Engineer: The target is a response regulator from Agathobacter, possibly just one domain of it, and the binder is a 64-residue minibinder.

Target sequence: MRVLNIEDDTFKHNDICKALSGCGIKDIEWSNNLADGWKQIKNSIDSNNPYDLIITDMYYPDEPGGREEQSGDVLIDRVIKNKITIPVILCSSVNLKYPEIYGCVYYSRERNWEADMQKLVNSLVAG

Starting design: NPLTPEEQKEQFERRYKRQAYAFVQRNSSRINSREDFREVHQEFRELTREEREEFYEDYERRKQ

Folding the sequences together gives this model.
């Protein structure tokens, strides 16, 4: 399983990698901005080696060194409008409901968010 | 010590992100779709810098 995580916080990225390692997933690529993340998605499709899962935060820069934007929403909009079938998980510090994507994980140190993430990922692999 | 322009930008962006998350969290019961999120986010964008700071200080105070 080939995963792209789009997240500008290094500690959160490492936490997500640990949770995915618990599911046996080791092929995790990382982007810290929208422009690079979107380019990686397009390149994966164009090379006939698409990602199997996209994990995105809500707020991260739109480009390297850019301003904080609602880039996760922009990314999801692009995925939907371009009819990209790669599953998307929104992993955000706010408990959001985005029914248009595969799932949402409420990332909080006060919760077992790892179990929520692993449940979504294991369901994807099984199904 | 006074911050460099680069440090000022980093501090501003980090605080803006915290403010955005706090505003979305305060309004999360209204968010059941992408369209709902965009409405809430637009309300946040329409705040002035002073209004964002007043909101965030109140938000943080209530959580303590």
């Amino acid at each position: 399983m080939r995963v792209l995580n789009i997240e500008d916080d290094t500690f959160k990225h490492n936490d997500i990698c640990k949770a995915l390692s618990g599911c046996g997933i080791k092929d995790i690529e990382w982007s810290n901005n929208l422009a690079d993340g979107w380019k990686q998605i397009k390149n994966s499709i164009d090379s006939n080696n698409p990602y199997d899962l996209i994990i995105t935060d809500m707020y991260y820069p739109d480009e390297p060194g850019g301003r904080e934007e609602q880039s996760g929403d922009v990314l999801i909009d692009r995925v939907i409008k371009n009819k990209i079938t790669i599953p998307v998980i929104l992993c955000s510090s706010v408990n959001l409901k985005y029914p248009e994507i595969y799932g949402c994980v409420y990332y909080s140190r006060e919760r077992n968010w790892e179990a929520d993430m692993q449940k979504l990922v294991n369901s994807l692999v099984a199904g | 010590n006074p911050l460099t322009p680069e440090e000022q930008k980093e501090q501003f962006e980090r605080r803006y992100k915290r403010q955005a998350y706090a505003f979305v969290q305060r309004n999360s019961s209204r968010i059941n779709s992408r369209e709902d999120f965009r409405e809430v986010h637009q309300e946040f964008r329409e705040l002035t810098r002073e209004e964002r700071e007043e909101f965030y200080e109140d938000y943080e105070r209530r959580k303590q």

How does the binder sit?

Analyst: The structures are models, and every rise or fall in binding is a computed prediction that no measurement has confirmed. Two binder helices lie across a loop-rich face of the target. On the first, Lys9 and Glu13 hydrogen-bond to the backbone of the target's Gly65 to Glu68 loop, Lys17 pairs with target Asp8, and Tyr21 reaches between target Tyr59 and Val94. On the second, Arg34 and Arg38 meet target acids, Phe37 rests against target Met58 and Tyr98, and His41 hydrogen-bonds to target Tyr59 and Gln70.

Engineer: What happens with binder Glu13 to Tyr?

Analyst: Predicted binding is greatly reduced. Glu13 lies against target Arg67 and hydrogen-bonds to the backbone of target Glu68. Tyrosine spreads along that loop but loses the bond, and binder Arg34 leaves target Ile80. Extra surface apparently cannot replace a well-placed polar contact.

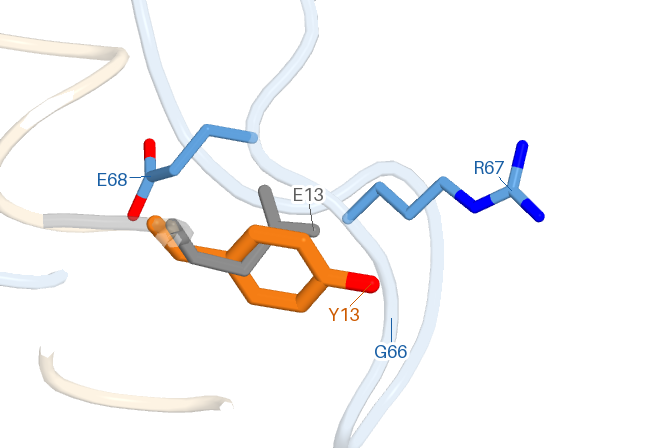
Binder Glu13 to Tyr beside target Gly66, Arg67 and Glu68, with the old side chain gray, the new one orange and target residues blue. These views use one predicted model apiece and draw its polar contacts as dashes; the text counts only contacts that most of the models share.

Engineer: How about Lys17 to Ile together with Gln25 to Lys?

Analyst: This mutant is expected to be a much weaker binder, and it has no reliable modelled position on the target. The replacements remove the salt bridge to target Asp8 and put a charge beside the nonpolar target Val94. Either could be costly, and the pair does not separate them.

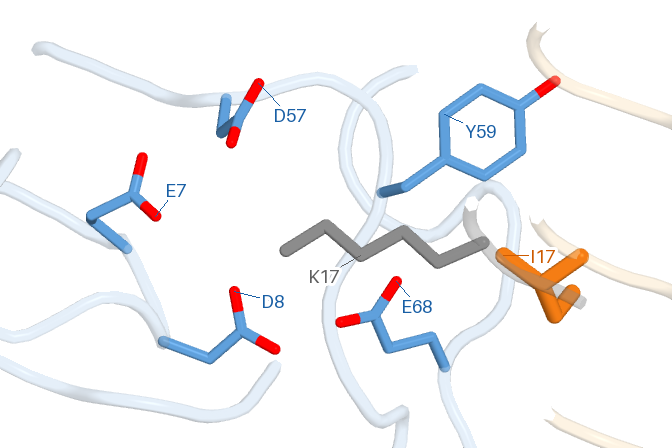
Binder Lys17 to Ile, with target Glu7, Asp8, Asp57, Tyr59 and Glu68.

Engineer: And Val24 to Phe?

Analyst: Predicted binding is reduced. Valine touches target Val94, and the ring reaches target Tyr59 as well. However, binder Tyr21 loses contact with target Ser93, and binder Phe37 with target Tyr59, which suggests that the added bulk displaces its neighbours.

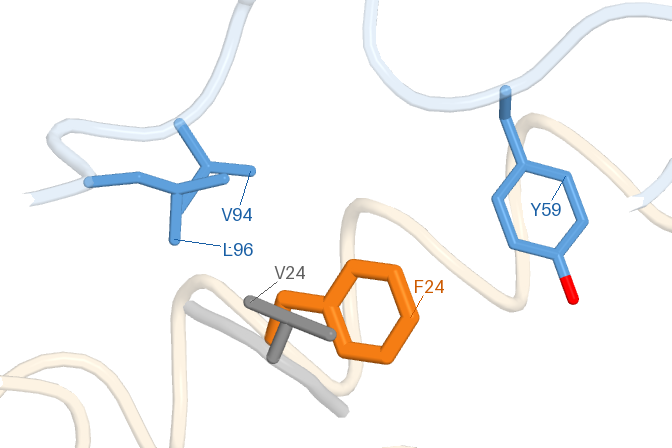
Binder Val24 to Phe near target Tyr59, Val94 and Leu96.

Engineer: On the second helix, what does Arg34 to Tyr do?

Analyst: Predicted binding is sharply reduced. Arginine forms salt bridges with target Asp77 and Glu100 while lying against target Ile80 and Tyr98. The mutant's placement is too uncertain to describe, but a neutral ring probably serves this acidic patch poorly.

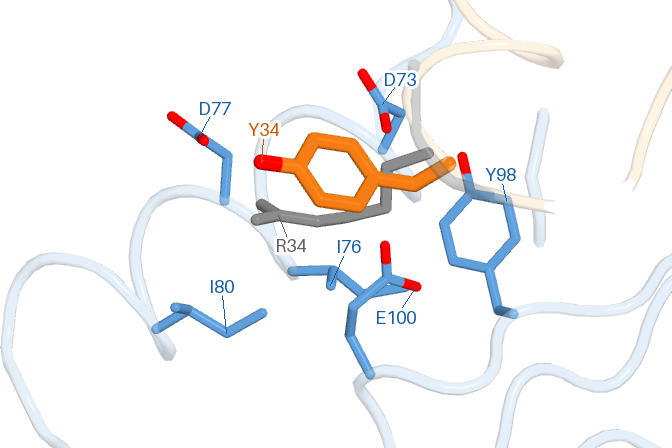
Binder Arg34 to Tyr, overlaid on the parent's pose, with target Asp73, Ile76, Asp77, Ile80, Tyr98 and Glu100.

Engineer: What about Gln25 to Ile?

Analyst: It is expected to be a weaker binder. Both side chains touch target Val94, so the greasier one finds no new partner, while binder Tyr21 loses its hydrogen bond to the backbone of target Tyr59. The branched side chain may shift the helix a little.

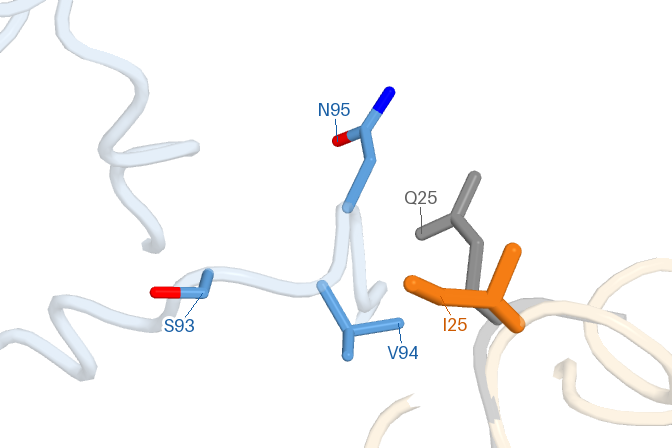
Binder Gln25 to Ile beside target Ser93, Val94 and Asn95.

Engineer: Suppose we combine Glu13 to Asp with Tyr21 to Phe.

Analyst: Predicted binding is strongly reduced, and no dependable arrangement of the complex emerges. Aspartate keeps the charge but may fall short of the target's Glu68 backbone. Phenylalanine lacks the hydroxyl that bonds to target Asp57 and the Tyr59 backbone. The loss cannot be assigned to one of them.

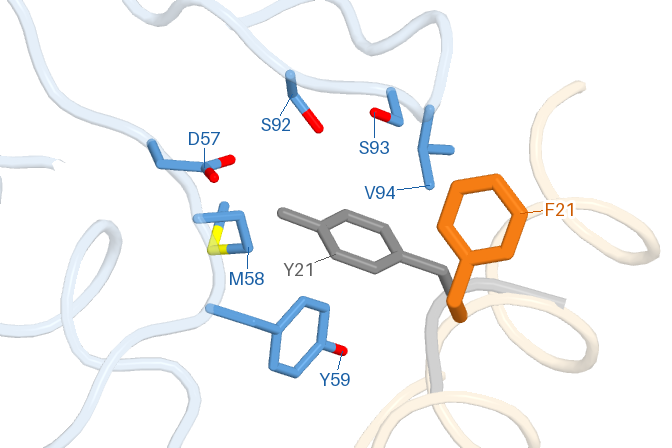
Binder Tyr21 to Phe among target Asp57, Met58, Tyr59, Ser92, Ser93 and Val94.

Engineer: How does Lys17 to Tyr fare?

Analyst: The mutant is expected to be a weaker binder. Lysine pairs with target Asp8 and bonds to the backbone of target Tyr59. Tyrosine instead lies along target Arg67 to Glu69, hydrogen-bonding to Arg67. Binder Glu13 gains a salt bridge to that arginine, but both it and binder Lys9 lose their backbone bonds. The acidic site seems to need a positive charge, which the earlier isoleucine also lacks.

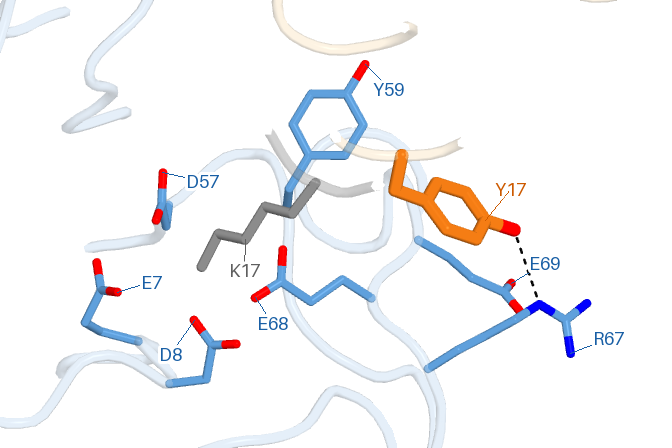
Binder Lys17 to Tyr, with target Glu7, Asp8, Asp57, Tyr59, Arg67, Glu68 and Glu69.

Engineer: And Lys9 to Phe with Glu13 to Leu?

Analyst: Predicted binding is heavily reduced, with no trustworthy docked structure. The original side chains bond to the backbone of target Gly65 and Glu68, which neither hydrophobic replacement can do. That plausibly frees this end of the helix, though each one's share is unknown.

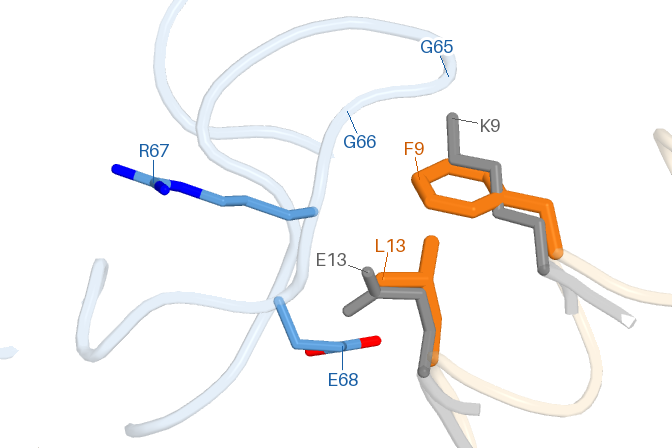
Binder Lys9 to Phe and Glu13 to Leu along target Gly65, Gly66, Arg67 and Glu68.

Engineer: What comes of Tyr16 to Glu?

Analyst: Predicted binding is reduced. Tyrosine only grazes target Glu68, and glutamate makes no lasting contact, yet binder Glu13 loses its backbone bond to that residue. An added negative charge near these acids may unsettle the contact.

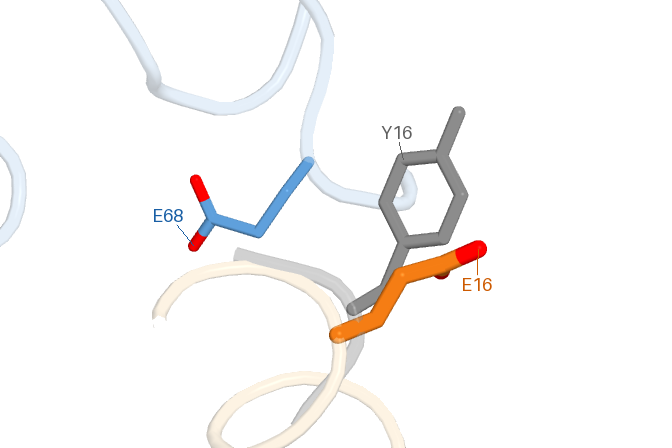
Binder Tyr16 to Glu near target Glu68.

Engineer: What about Glu13 to Ala?

Analyst: That is expected to be a weaker binder. Alanine gives up the contact with target Arg67 and the backbone bond, hardly reaching target Glu68. Taken with the other replacements here, this suggests that glutamate's length and carboxylate both matter.

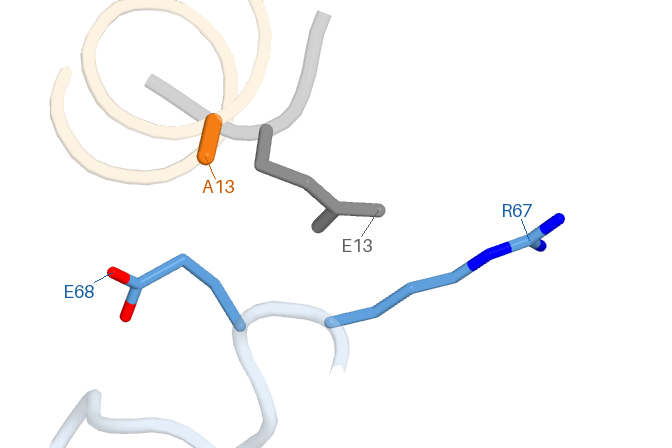
Binder Glu13 to Ala beside target Arg67 and Glu68.

Engineer: And Tyr21 to Glu?

Analyst: Predicted binding is greatly improved, and this mutant becomes the parent sequence. Glutamate gives up tyrosine's bonds to target Asp57 and the Tyr59 backbone, and its contact with target Met58. It still touches target Tyr59 and Val94 and now hydrogen-bonds to target Ser93, while binder Gln25 bonds to the backbone of target Asn95. A smaller polar side chain may seat the helix better. Still, it puts like charges together at target Asp57, so the contacts do not fully explain so large a gain.

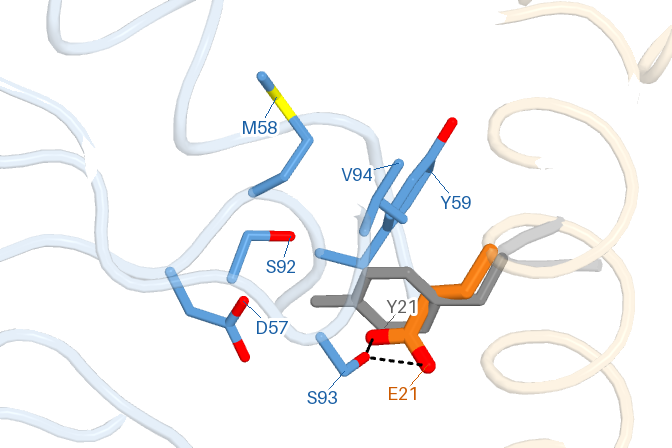
Binder Tyr21 to Glu among target Asp57, Met58, Tyr59, Ser92, Ser93 and Val94.

Engineer: With Glu21 in place, what does Ser28 to Ile do?

Analyst: Relative to the new parent sequence, predicted binding is reduced. Serine just brushes target Asn95, whereas isoleucine presses against both Asn95 and Leu96, and binder Phe37 also reaches target Leu96. These added contacts do not account for the decline.

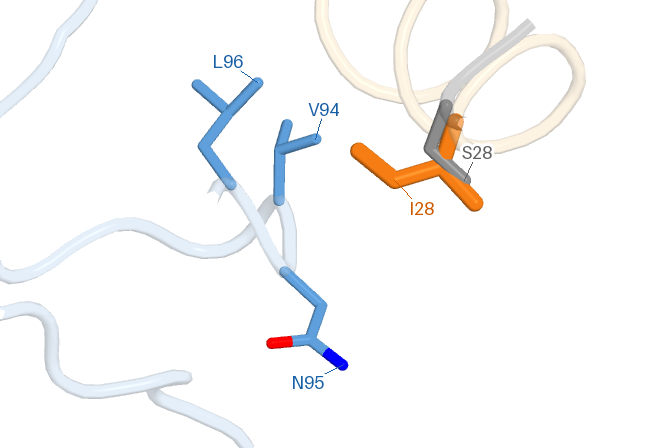
Binder Ser28 to Ile near target Val94, Asn95 and Leu96.

Engineer: How about Asn32 to Glu with Glu50 to Pro?

Analyst: This is expected to be a stronger binder, and both replacements join the parent sequence. Position 32, in the binder's loop, only skims target Pro99 before and after, and position 50 has no persistent target contact. Elsewhere, binder Arg52 now lies against target Arg67 and bonds to the backbone of target Glu68, which binder Glu13 also packs against. Proline could bend the second helix toward that loop, but neither replacement can be credited alone.

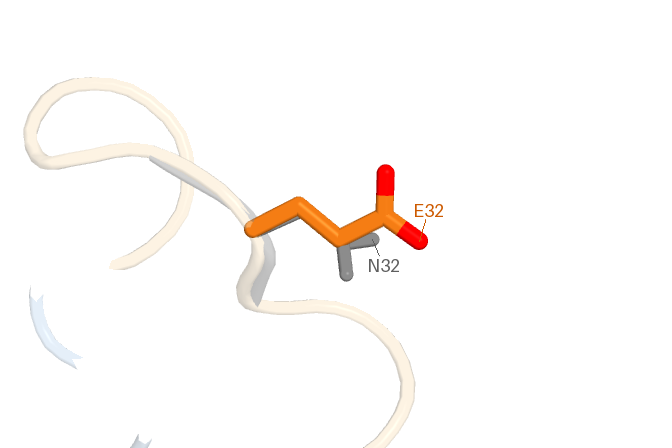
Binder Asn32 to Glu, with no target residue near enough to be drawn.

Engineer: On that parent sequence, what happens with Lys9 to Glu?

Analyst: Predicted binding is reduced. The bond to the backbone of target Gly65 goes, and glutamate scarcely meets target Arg67. Binder Glu13 gains a salt bridge to that arginine, but binder Arg52 loses its hold on target Arg67 to Glu69. The loop likely needs a hydrogen-bond donor here, which the earlier phenylalanine cannot supply either.

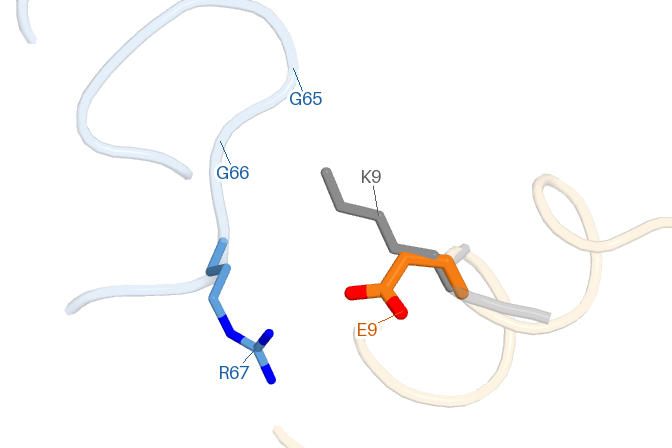
Binder Lys9 to Glu beside target Gly65, Gly66 and Arg67.

Engineer: And Arg52 to Trp?

Analyst: A weaker binder is expected. Tryptophan still leans on target Arg67 but loses the backbone bond to target Glu68 and the salt bridge to target Glu69. Binder Phe37 regains contact with target Tyr59, apparently too little to offset those polar losses.

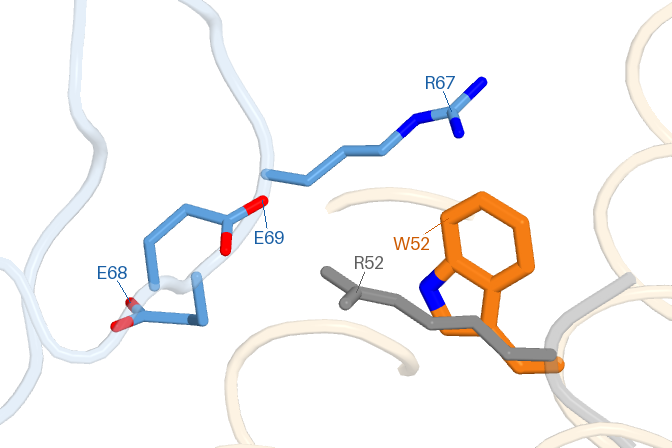
Binder Arg52 to Trp, with target Arg67, Glu68 and Glu69.

Engineer: What about Ser33 to Glu with Phe37 to Tyr?

Analyst: Predicted binding is reduced by a wide margin. Glu33 sits more closely on target Pro99 than serine does, but brings its charge near target Glu100. Tyr37 keeps the ring's contacts and adds a hydrogen bond to target Tyr59. Farther off, binder Arg52 loses its contacts with target Arg67 and Glu68. Charge repulsion or a poorly accommodated hydroxyl could be responsible, and this mutant cannot distinguish them.

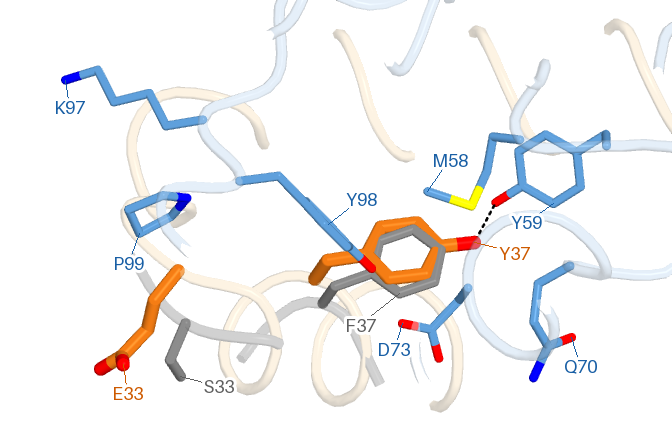
Binder Ser33 to Glu and Phe37 to Tyr, with target Met58, Tyr59, Gln70, Asp73, Lys97, Tyr98 and Pro99.

Engineer: Which design comes out best overall?

Analyst: The one carrying Tyr21 to Glu, Asn32 to Glu and Glu50 to Pro. It is expected to be a much stronger binder than the starting design, and its interface is modelled with confidence.

Final sequence: NPLTPEEQKEQFERRYKRQAEAFVQRNSSRIESREDFREVHQEFRELTRPEREEFYEDYERRKQ

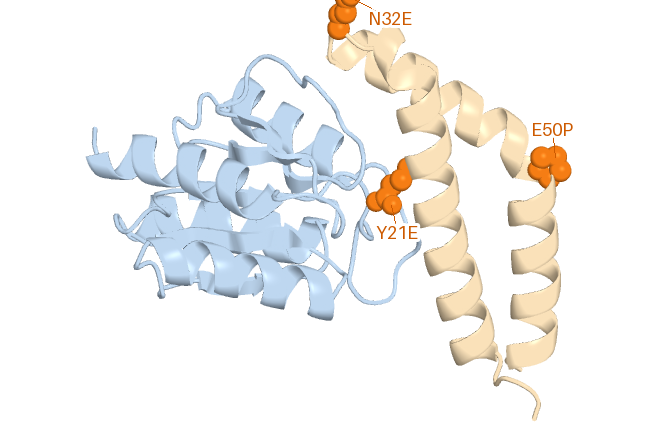
The whole final complex, with the target pale blue, the binder pale orange and the side chains that differ from the start as orange spheres.

Engineer: So what does this target want from a binder?

Analyst: The predictions favor positive side chains facing its acids. In the final model, binder Lys17 meets target Glu7, Asp8 and Asp57, while binder Arg34 and Arg38 cover target Asp73, Asp77 and Glu100. Along the target's Gly65 to Glu69 loop, they favor long, charged side chains that hydrogen-bond to the backbone, namely binder Lys9, Glu13 and Arg52.

Around target Tyr59 and Val94, they prefer binder Glu21 to tyrosine, with compact Val24 and polar Gln25 alongside. Binder Phe37 and His41 complete the centre of the interface, though neither is varied alone. Binder Glu32 and Pro50 are favored as a pair, probably acting indirectly.

The predictions argue against trading the charged anchors for aromatic or greasy residues, adding bulk at binder positions 24 and 28, and placing an acid at 9 or 16. Glu21 shows that an acid near a target acid can still be favored, so each site needs judging separately, and extra contact alone does not mean better predicted binding.